The target was fumarate hydratase from Mucilaginibacter, or possibly one domain of it. Its binding site combined strands and surrounding loops, with a mix of hydrophobic and charged side chains.

Target sequence: MNPNYQKPGLTYLQGEWRQDSVPAQKRLVTYSLYDIKFSCDSFVMKISTVSKINYGADTCMNKGHWNEYIRGTYSQKQDTLHLKGEFCNANLSYKDEKTCFRFGDYEEFFKVKQTADSLIQFISTSNVIPIQTRLVKRTSCIPKPL

The starting design, a 77-residue minibinder: EIHVPPGRRVRVRLEELTKSPRPLTPEEKAEVREVVRKIFEKALELLDPDLDAQQGQAFFRVRGRRFHVTFLLRPAN

In silico complex, binder last:
Amino acid sequence: MNPNYQKPGLTYLQGEWRQDSVPAQKRLVTYSLYDIKFSCDSFVMKISTVSKINYGADTCMNKGHWNEYIRGTYSQKQDTLHLKGEFCNANLSYKDEKTCFRFGDYEEFFKVKQTADSLIQFISTSNVIPIQTRLVKRTSCIPKPL
Amino acid sequence: EIHVPPGRRVRVRLEELTKSPRPLTPEEKAEVREVVRKIFEKALELLDPDLDAQQGQAFFRVRGRRFHVTFLLRPAN
């Protein structure tokens, strides 16, 4: 069986993009901050969520603050970025259903609006608040064996 | 049922976090609906009326089964 290599992905995305804050975040019932690393055609995403609602007996919600991690691949058609992968542990290992928060398949479509070389806004139908990110680290793709 | 504030539109997404779950019984469905309603009412109490768009997220359990609920609120116009 021939080995497959990671595809090179899109040059303008290569690196780490971080959302530092959400406008008026202290006034929001729930907000999330995103950190997205693109490497070749792959991504790793961290979503840090703060929520003021903590109903029920789910002990995972005790503090109202949680992190979720996702890994996968992406593609882009025109201004729409398609991310597909799975929720994972912080060390990128497989996350089973017995852990806190979401697990399993992840799929999102984002409209991408690049307002500067180092500034990208991601807009999805799953959020009503745009994800404004800044470039933290620029990288180049070095495709790896799959 | 969820009461939407005047001048707002809401989108609710409910997802069970169980791999290949058995169907919920009518009793379980009623309990899930009541929990979602209470969570949404709490979110409404916490809303800042001056913000156009907001969202809410919560995780909860009903009889050991876990759920994730998301609310997206936008101006109706």
């Amino acid at each position: 069986m021939n080995p497959n290599y990671q595809k090179p992905g899109l040059t303008y995305l290569q690196g780490e993009w971080r959302q530092d804050s959400v406008p008026a975040q202290k006034r929001l019932v729930t907000y999330s901050l995103y950190d997205i690393k693109f490497s070749c055609d792959s991504f790793v995403m961290k979503i840090s969520t703060v929520s003021k609602i903590n109903y029920g007996a789910d002990t995972c919600m005790n503090k109202g603050h949680w992190n979720e991690y996702i890994r996968g691949t992406y593609s882009q058609k025109q201004d729409t970025l398609h991310l597909k992968g799975e929720f994972c542990n912080a060390n990128l290992s497989y996350k089973d259903e017995k852990t806190c928060f979401r697990f399993g398949d992840y799929e999102e479509f984002f409209k991408v609006k690049q307002t500067a070389d180092s500034l990208i806004q991601f807009i999805s139908t799953s959020n009503v608040i745009p994800i404004q990110t800044r470039l933290v680290k620029r990288t180049s793709c070095i495709p790896k064996p799959l | 049922e969820i009461h939407v504030p005047p001048g707002r539109r809401v989108r609710v997404r409910l997802e069970e976090l169980t791999k290949s779950p058995r169907p919920l019984t009518p009793e379980e469905k009623a309990e899930v609906r009541e929990v979602v309603r209470k969570i949404f009412e709490k979110a409404l109490e916490l809303l800042d009326p001056d913000l156009d768009a907001q969202q809410g997220q919560a995780f909860f359990r009903v009889r050991g089964r876990r759920f994730h609920v998301t609310f997206l609120l936008r101006p109706a116009n």

Every structure and outcome here came from computation, with nothing measured in an assay. Each candidate was compared with its parent sequence, the best design up to that point.

## Candidate 1: Gln54Asp and Gly56Ala

With Gln54Asp and Gly56Ala, predicted binding improved on the parent sequence. In the binder's second strand, Asp54 kept glutamine's contact with target Leu28 and hydrogen bond to the target's Val29 backbone, while adding packing against Val29. Ala56 only grazed the target, but may have steadied the strand by replacing flexible glycine. Either could have helped, and both were carried forward.

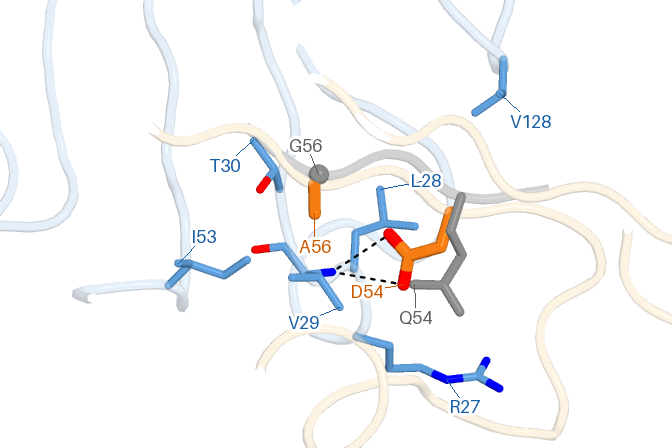
Gln54Asp and Gly56Ala, with old side chains gray, new ones orange, and target residues including Leu28, Val29 and Thr30 blue. Here and below, any dashes link polar atoms that lie close in one sampled model; the text follows the consensus of the predictions, so the two can differ.

## Candidate 2: Arg13Lys and Ala43Gly

The modelled grip of the Arg13Lys and Ala43Gly variant neither tightened nor loosened. Lysine preserved the first strand's hydrogen bond to target Ser126, and helix position 43 had little contact to lose. The parent sequence stayed.

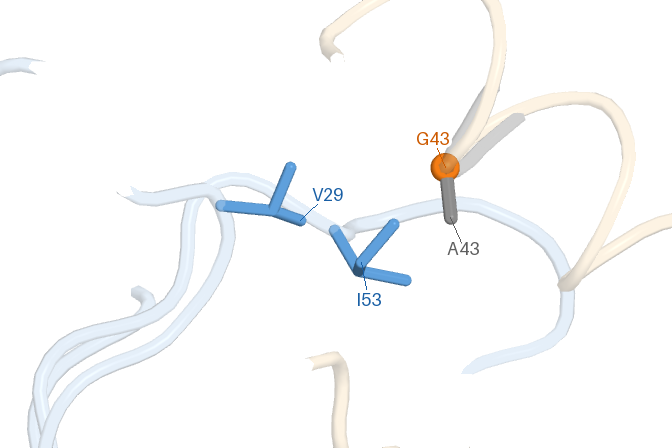
Ala43Gly beside target Val29 and Ile53.

## Candidate 3: Arg8Trp and Ala43Val

Binding after Arg8Trp and Ala43Val was predicted to be about the same. Binder position 8 made no lasting contact with either side chain. The larger Val43 reached target Ile53 without evident benefit, and neither substitution was kept.

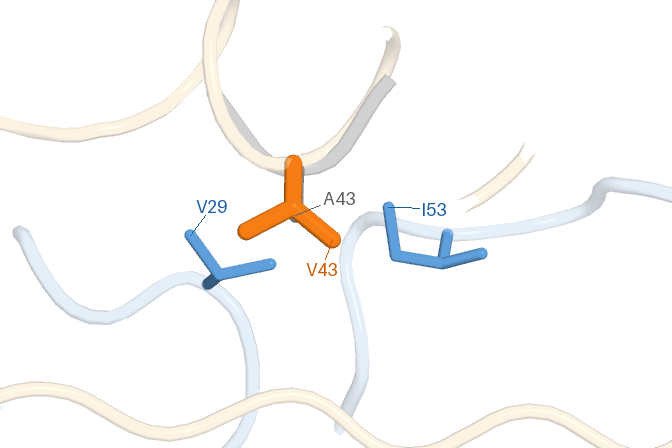
Ala43Val beside target Val29 and Ile53.

## Candidate 4: Val4Leu and Asp54Ala

Grafting Val4Leu and Asp54Ala onto the parent sequence greatly loosened its predicted grip. Alanine lost aspartate's packing against target Leu28 and Val29, along with the hydrogen bond to Val29. Since binder loop position 4 stayed out of the interface, Asp54Ala was the likelier cause.

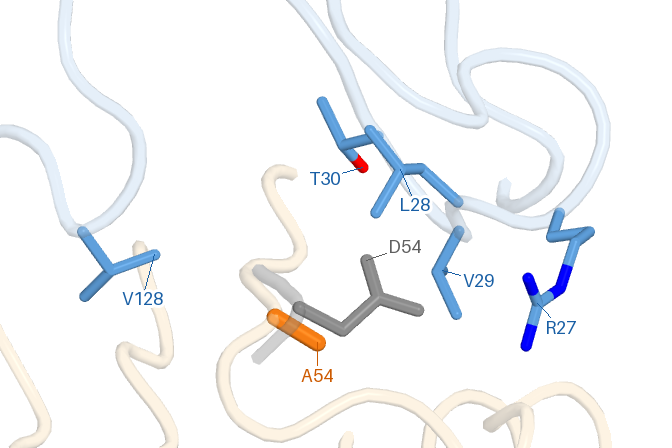
Asp54Ala near target Leu28, Val29 and Val128.

## Candidate 5: Arg11Asn and Gln55Tyr

Arg11Asn with Gln55Tyr was a step back in computed binding. Binder position 11 lost a faint contact with target Thr125, while the new tyrosine kept glutamine's backbone pairing and packing with target Thr30. Binder Arg74 lost its hydrogen bond to target Asn127, but these small changes offered no clear explanation.

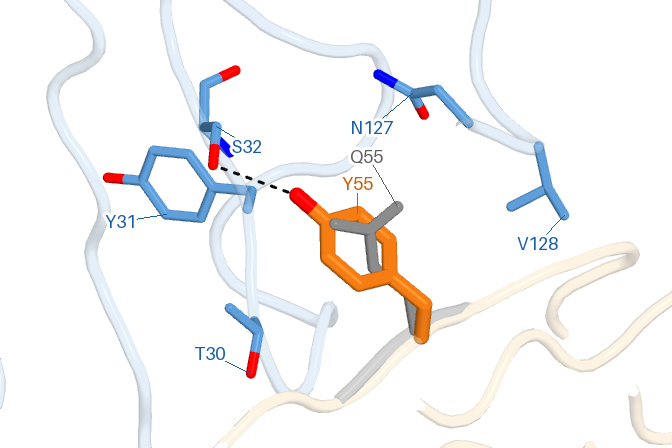
Gln55Tyr near target Thr30, Asn127 and Val128.

## Candidate 6: Gln57Ile and Phe59Arg

The predicted grip of the Gln57Ile and Phe59Arg variant loosened. In the second strand, isoleucine retained glutamine's contacts with target Thr30 and Trp66. Phenylalanine had nestled among target Asp58, Met61, Trp66, Phe101 and Arg102, whereas arginine lay against Cys60, Cys100 and Phe101. A positive charge probably suited this largely hydrophobic pocket poorly.

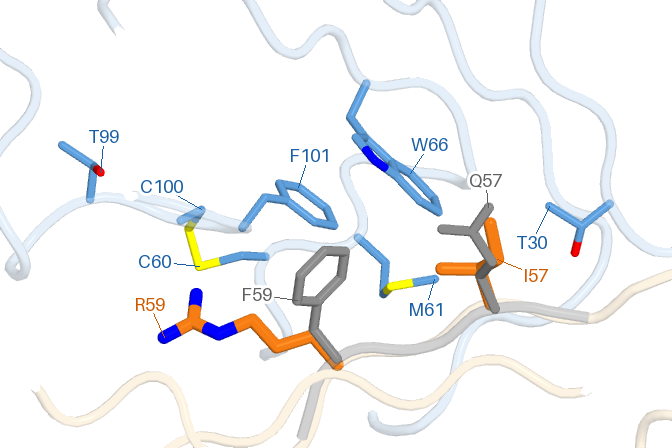
Gln57Ile and Phe59Arg among target Thr30, Met61, Trp66 and Phe101.

## Candidate 7: Ile39Leu and Phe59Tyr

Binding after Ile39Leu and Phe59Tyr was predicted to be far weaker. On the binder's helix, leucine held target Tyr55 but lost Ile53. The new tyrosine kept most of phenylalanine's packing and gained hydrogen bonds to target Glu68 and the Asp58 backbone. Burying its hydroxyl may have cost more than these repaid, though the lost helix contact could also have mattered.

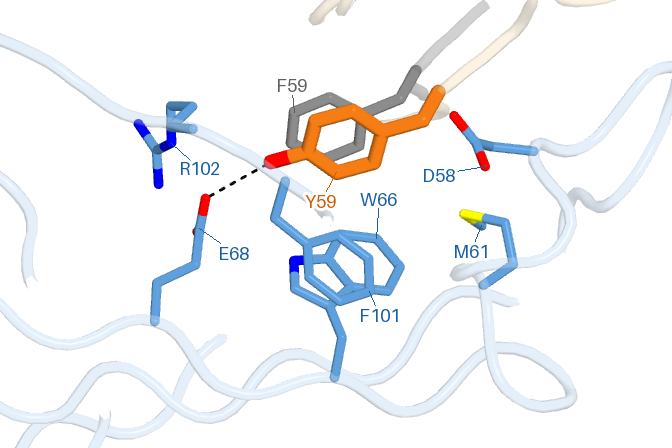
Phe59Tyr among target Met61, Trp66, Glu68 and Phe101.

## Candidate 8: Leu51Asp and Gln55Leu

Adding Leu51Asp and Gln55Leu sharply loosened the modelled grip. Binder loop position 51 traded packing against target Leu28 for a salt bridge with Arg27. Binder Leu55 kept its backbone pairing, but its packing moved from target Thr30 to Ile129, and binder Arg74 let go of target Asn127 and Val128. Either substitution could have been responsible.

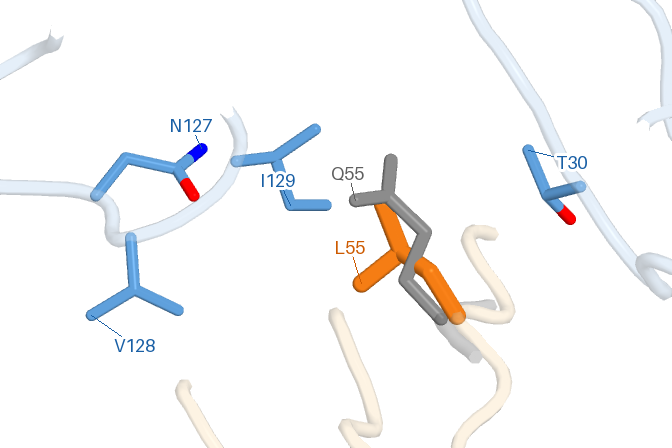
Gln55Leu near target Thr30, Val128 and Ile129.

## Candidate 9: Leu46Ile and Asp54Val

With Leu46Ile and Asp54Val, expected binding fell below that of the parent sequence. Isoleucine preserved the helix's contacts with target Val29 and Lys52. Valine, which has no polar side-chain atoms, lost the hydrogen bond to target Val29 and the packing against Leu28, again suggesting that binder Asp54 mattered.

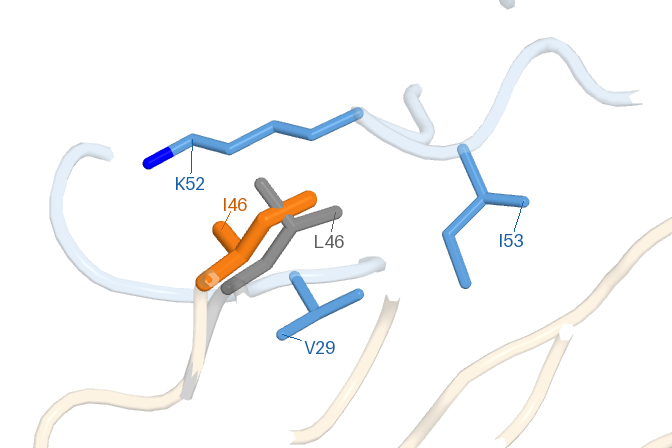
Leu46Ile beside target Val29, Lys52 and Ile53.

## Candidate 10: Asp48Gln and Leu73Phe

The computed grip of the Asp48Gln and Leu73Phe variant held about level. In the binder's loop, glutamine replaced a salt bridge to target Arg27 with a hydrogen bond, and binder Asp50 took over the charge pairing, perhaps compensating. Binder position 73 still only brushed target Val128. Neither substitution was adopted.

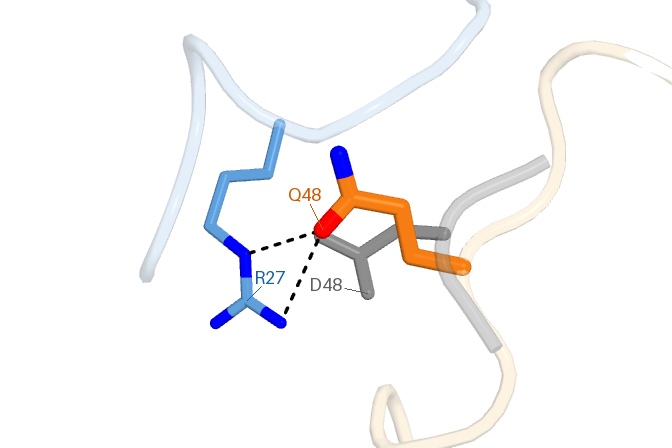
Asp48Gln beside target Arg27.

## Candidate 11: Asp52Pro and Ala58Val

Binding after Asp52Pro and Ala58Val was predicted to improve. Where alanine had hardly reached the target from the second strand, valine packed against target Ile53, Ala57 and Met61. Binder Lys42 also settled against target Ile53 and Tyr55, and binder Phe59 paired backbones with target Asp58, although some other packing was lost.

Valine favors strands and plausibly filled a hydrophobic gap. Position 52 made no stable contact before or after, but proline may have stiffened the binder's loop. Both entered the parent sequence.

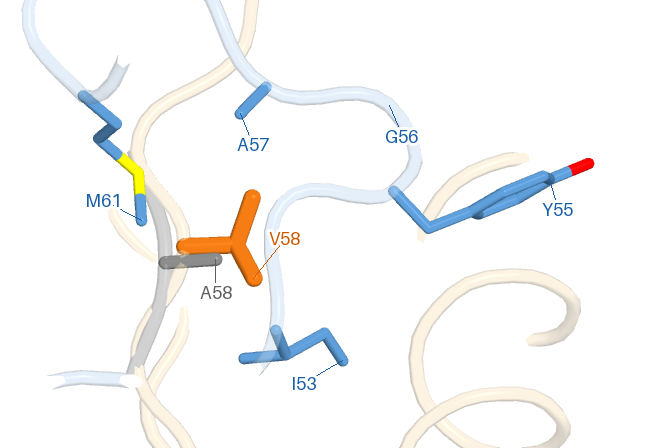
Ala58Val among target Ile53, Ala57 and Met61.

## Candidate 12: Lys42Ser and Gln55Asn

Grafting Lys42Ser and Gln55Asn onto the new parent sequence left its predicted grip essentially unchanged. The shorter serine lost target Ile53 but still met Tyr55. Asparagine maintained the contacts with target Thr30 and added a hydrogen bond to its backbone. Neither was retained.

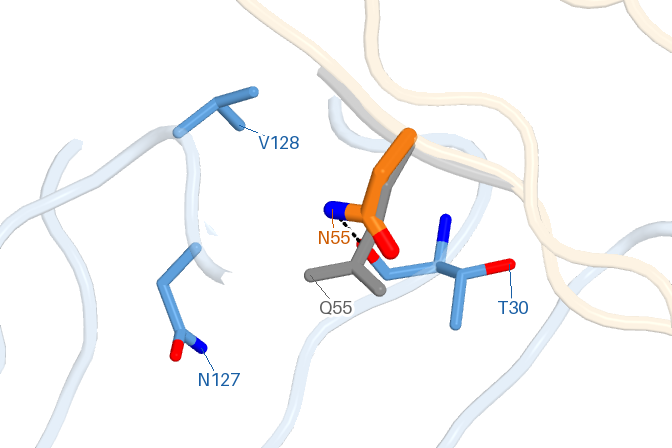
Gln55Asn near target Thr30, Asn127 and Val128.

## Candidate 13: Thr18Ala and His68Met

Thr18Ala with His68Met made no real difference to modelled binding. Binder loop position 18 remained marginal, and methionine on the third strand lay against target Arg102 as histidine had, suggesting that this contact needed no ring. The parent sequence stood.

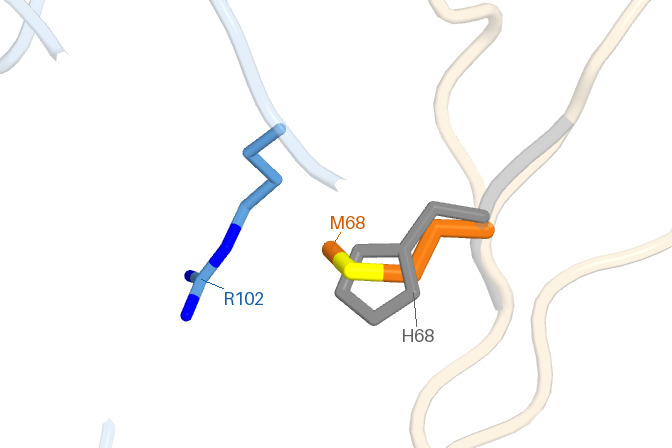
His68Met beside target Arg102.

## Candidate 14: Leu17Asn and Arg61Gln

The expected grip of the Leu17Asn and Arg61Gln variant weakened. Binder loop position 17 exchanged hydrophobic contact with target Phe103 for a hydrogen bond to the Phe101 backbone. On the second strand, glutamine scarcely reached target Asp58, where arginine had offered packing and an opposite charge. Either loss could explain the decline.

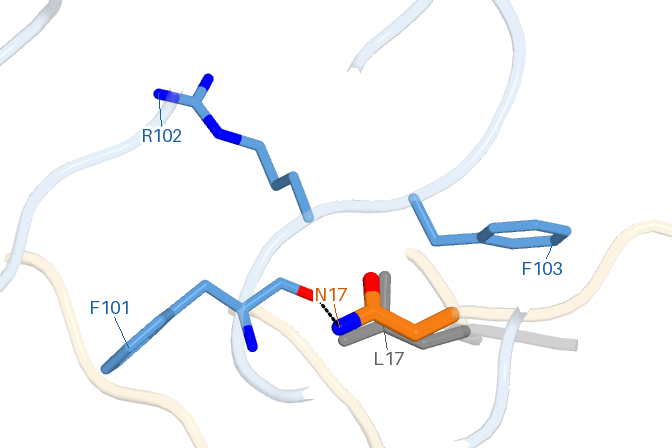
Leu17Asn near target Phe101, Arg102 and Phe103.

## Candidate 15: Lys19Tyr and Lys38Arg

Binding after Lys19Tyr and Lys38Arg was computed to be roughly unchanged. Tyrosine kept the binder loop's backbone hydrogen bond to target Glu97, adding hydrogen bonds to Tyr94 and Lys95 and packing against Glu97 and Phe103. Arginine, like lysine, rested on target Tyr55. The extra contacts brought no apparent gain, and the pair was dropped.

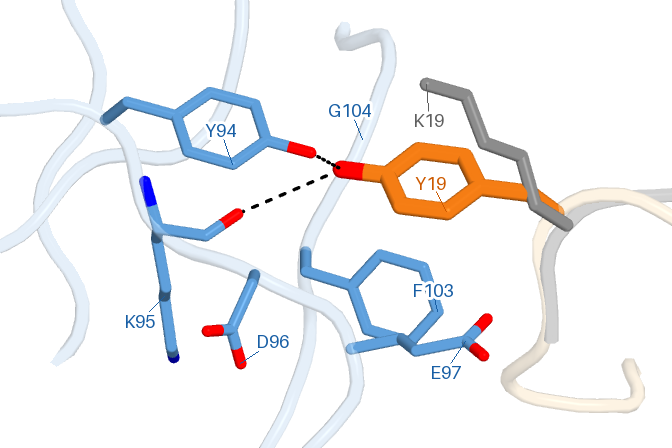
Lys19Tyr among target Tyr94, Lys95, Glu97 and Phe103.

## Candidate 16: Asp54Tyr and Phe59His

Introducing Asp54Tyr and Phe59His greatly loosened the predicted grip. Tyrosine lost aspartate's contact with target Leu28 and hydrogen bond to Val29. The smaller, more polar histidine lost target Trp66, Arg102 and the backbone pairing with Asp58. Both may have undermined the second strand's fit.

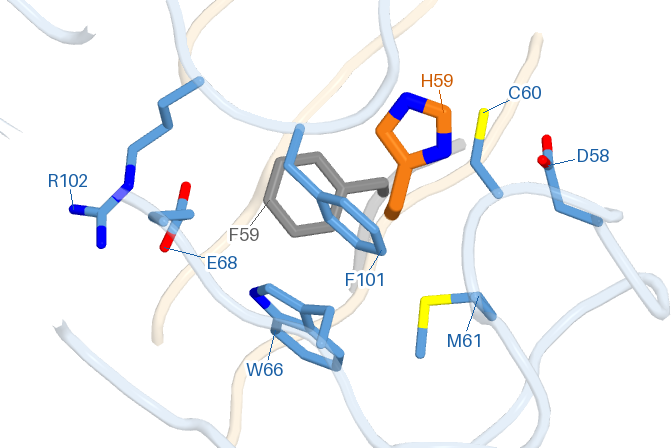
Phe59His among target Met61, Trp66, Phe101 and Arg102.

## Candidate 17: Ala56Gln and Val58Phe

Ala56Gln with Val58Phe was a large regression in computed binding. Phenylalanine lay against target Tyr55, abandoning valine's place among Ile53, Ala57 and Met61. Glutamine pressed against target Val29, which binder Asp54 no longer held. One or both side chains were probably too bulky.

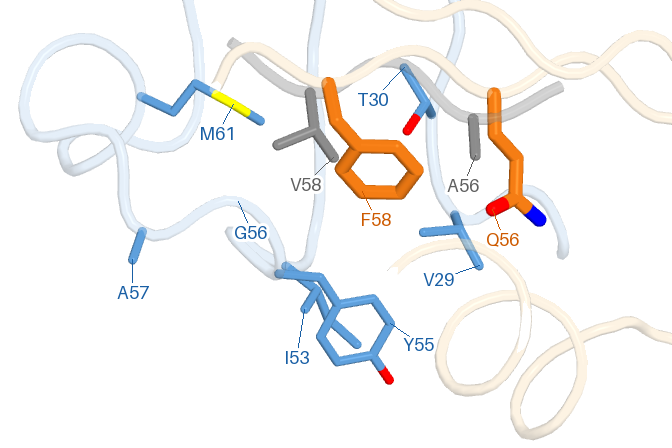
Ala56Gln and Val58Phe near target Val29, Ile53, Tyr55 and Met61.

## Candidate 18: Asp48Phe and Gln55Ser

The modelled grip of the Asp48Phe and Gln55Ser variant stayed about the same. Phenylalanine packed against target Arg27 while binder Asp50 again took over the salt bridge. Serine kept the backbone pairing with target Thr30, swapping packing for a hydrogen bond. Neither was carried forward.

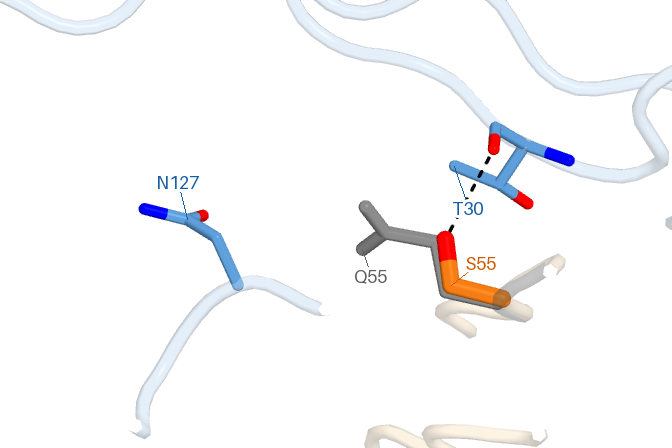
Gln55Ser near target Thr30 and Asn127.

## What the predictions favored

The best design carried Gln54Asp, Gly56Ala, Asp52Pro and Ala58Val. It was predicted to bind better than the starting design, with a confidently modelled interface.

Final sequence: EIHVPPGRRVRVRLEELTKSPRPLTPEEKAEVREVVRKIFEKALELLDPDLPADQAQVFFRVRGRRFHVTFLLRPAN

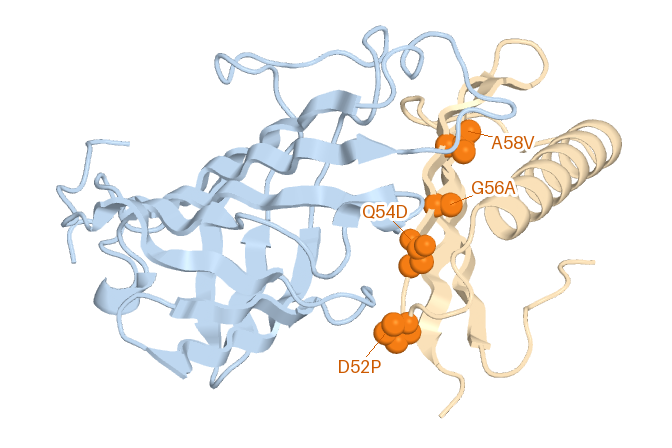
The final complex, with the target pale blue, the binder pale orange and the substituted side chains as orange spheres.

The predictions favored an interface built on the binder's second strand: aspartate at 54 against target Leu28 and Val29, compact alanine at 56, valine at 58 among target Ile53, Ala57 and Met61, and phenylalanine at 59 beside target Trp66 and Phe101. Binder position 55, paired with target Thr30, accepted polar glutamine, asparagine or serine. Around this core, the models supported keeping binder Leu17, Ile39, Pro52 and Arg61, while positions 43, 48 and 68 were permissive.

Because substitutions came in pairs, individual preferences remain inferences. The predictions argued against alanine, valine or tyrosine at binder position 54, large hydrophobic residues at 55, extra bulk at 56 and 58, and more polar replacements for Phe59, even one that added hydrogen bonds.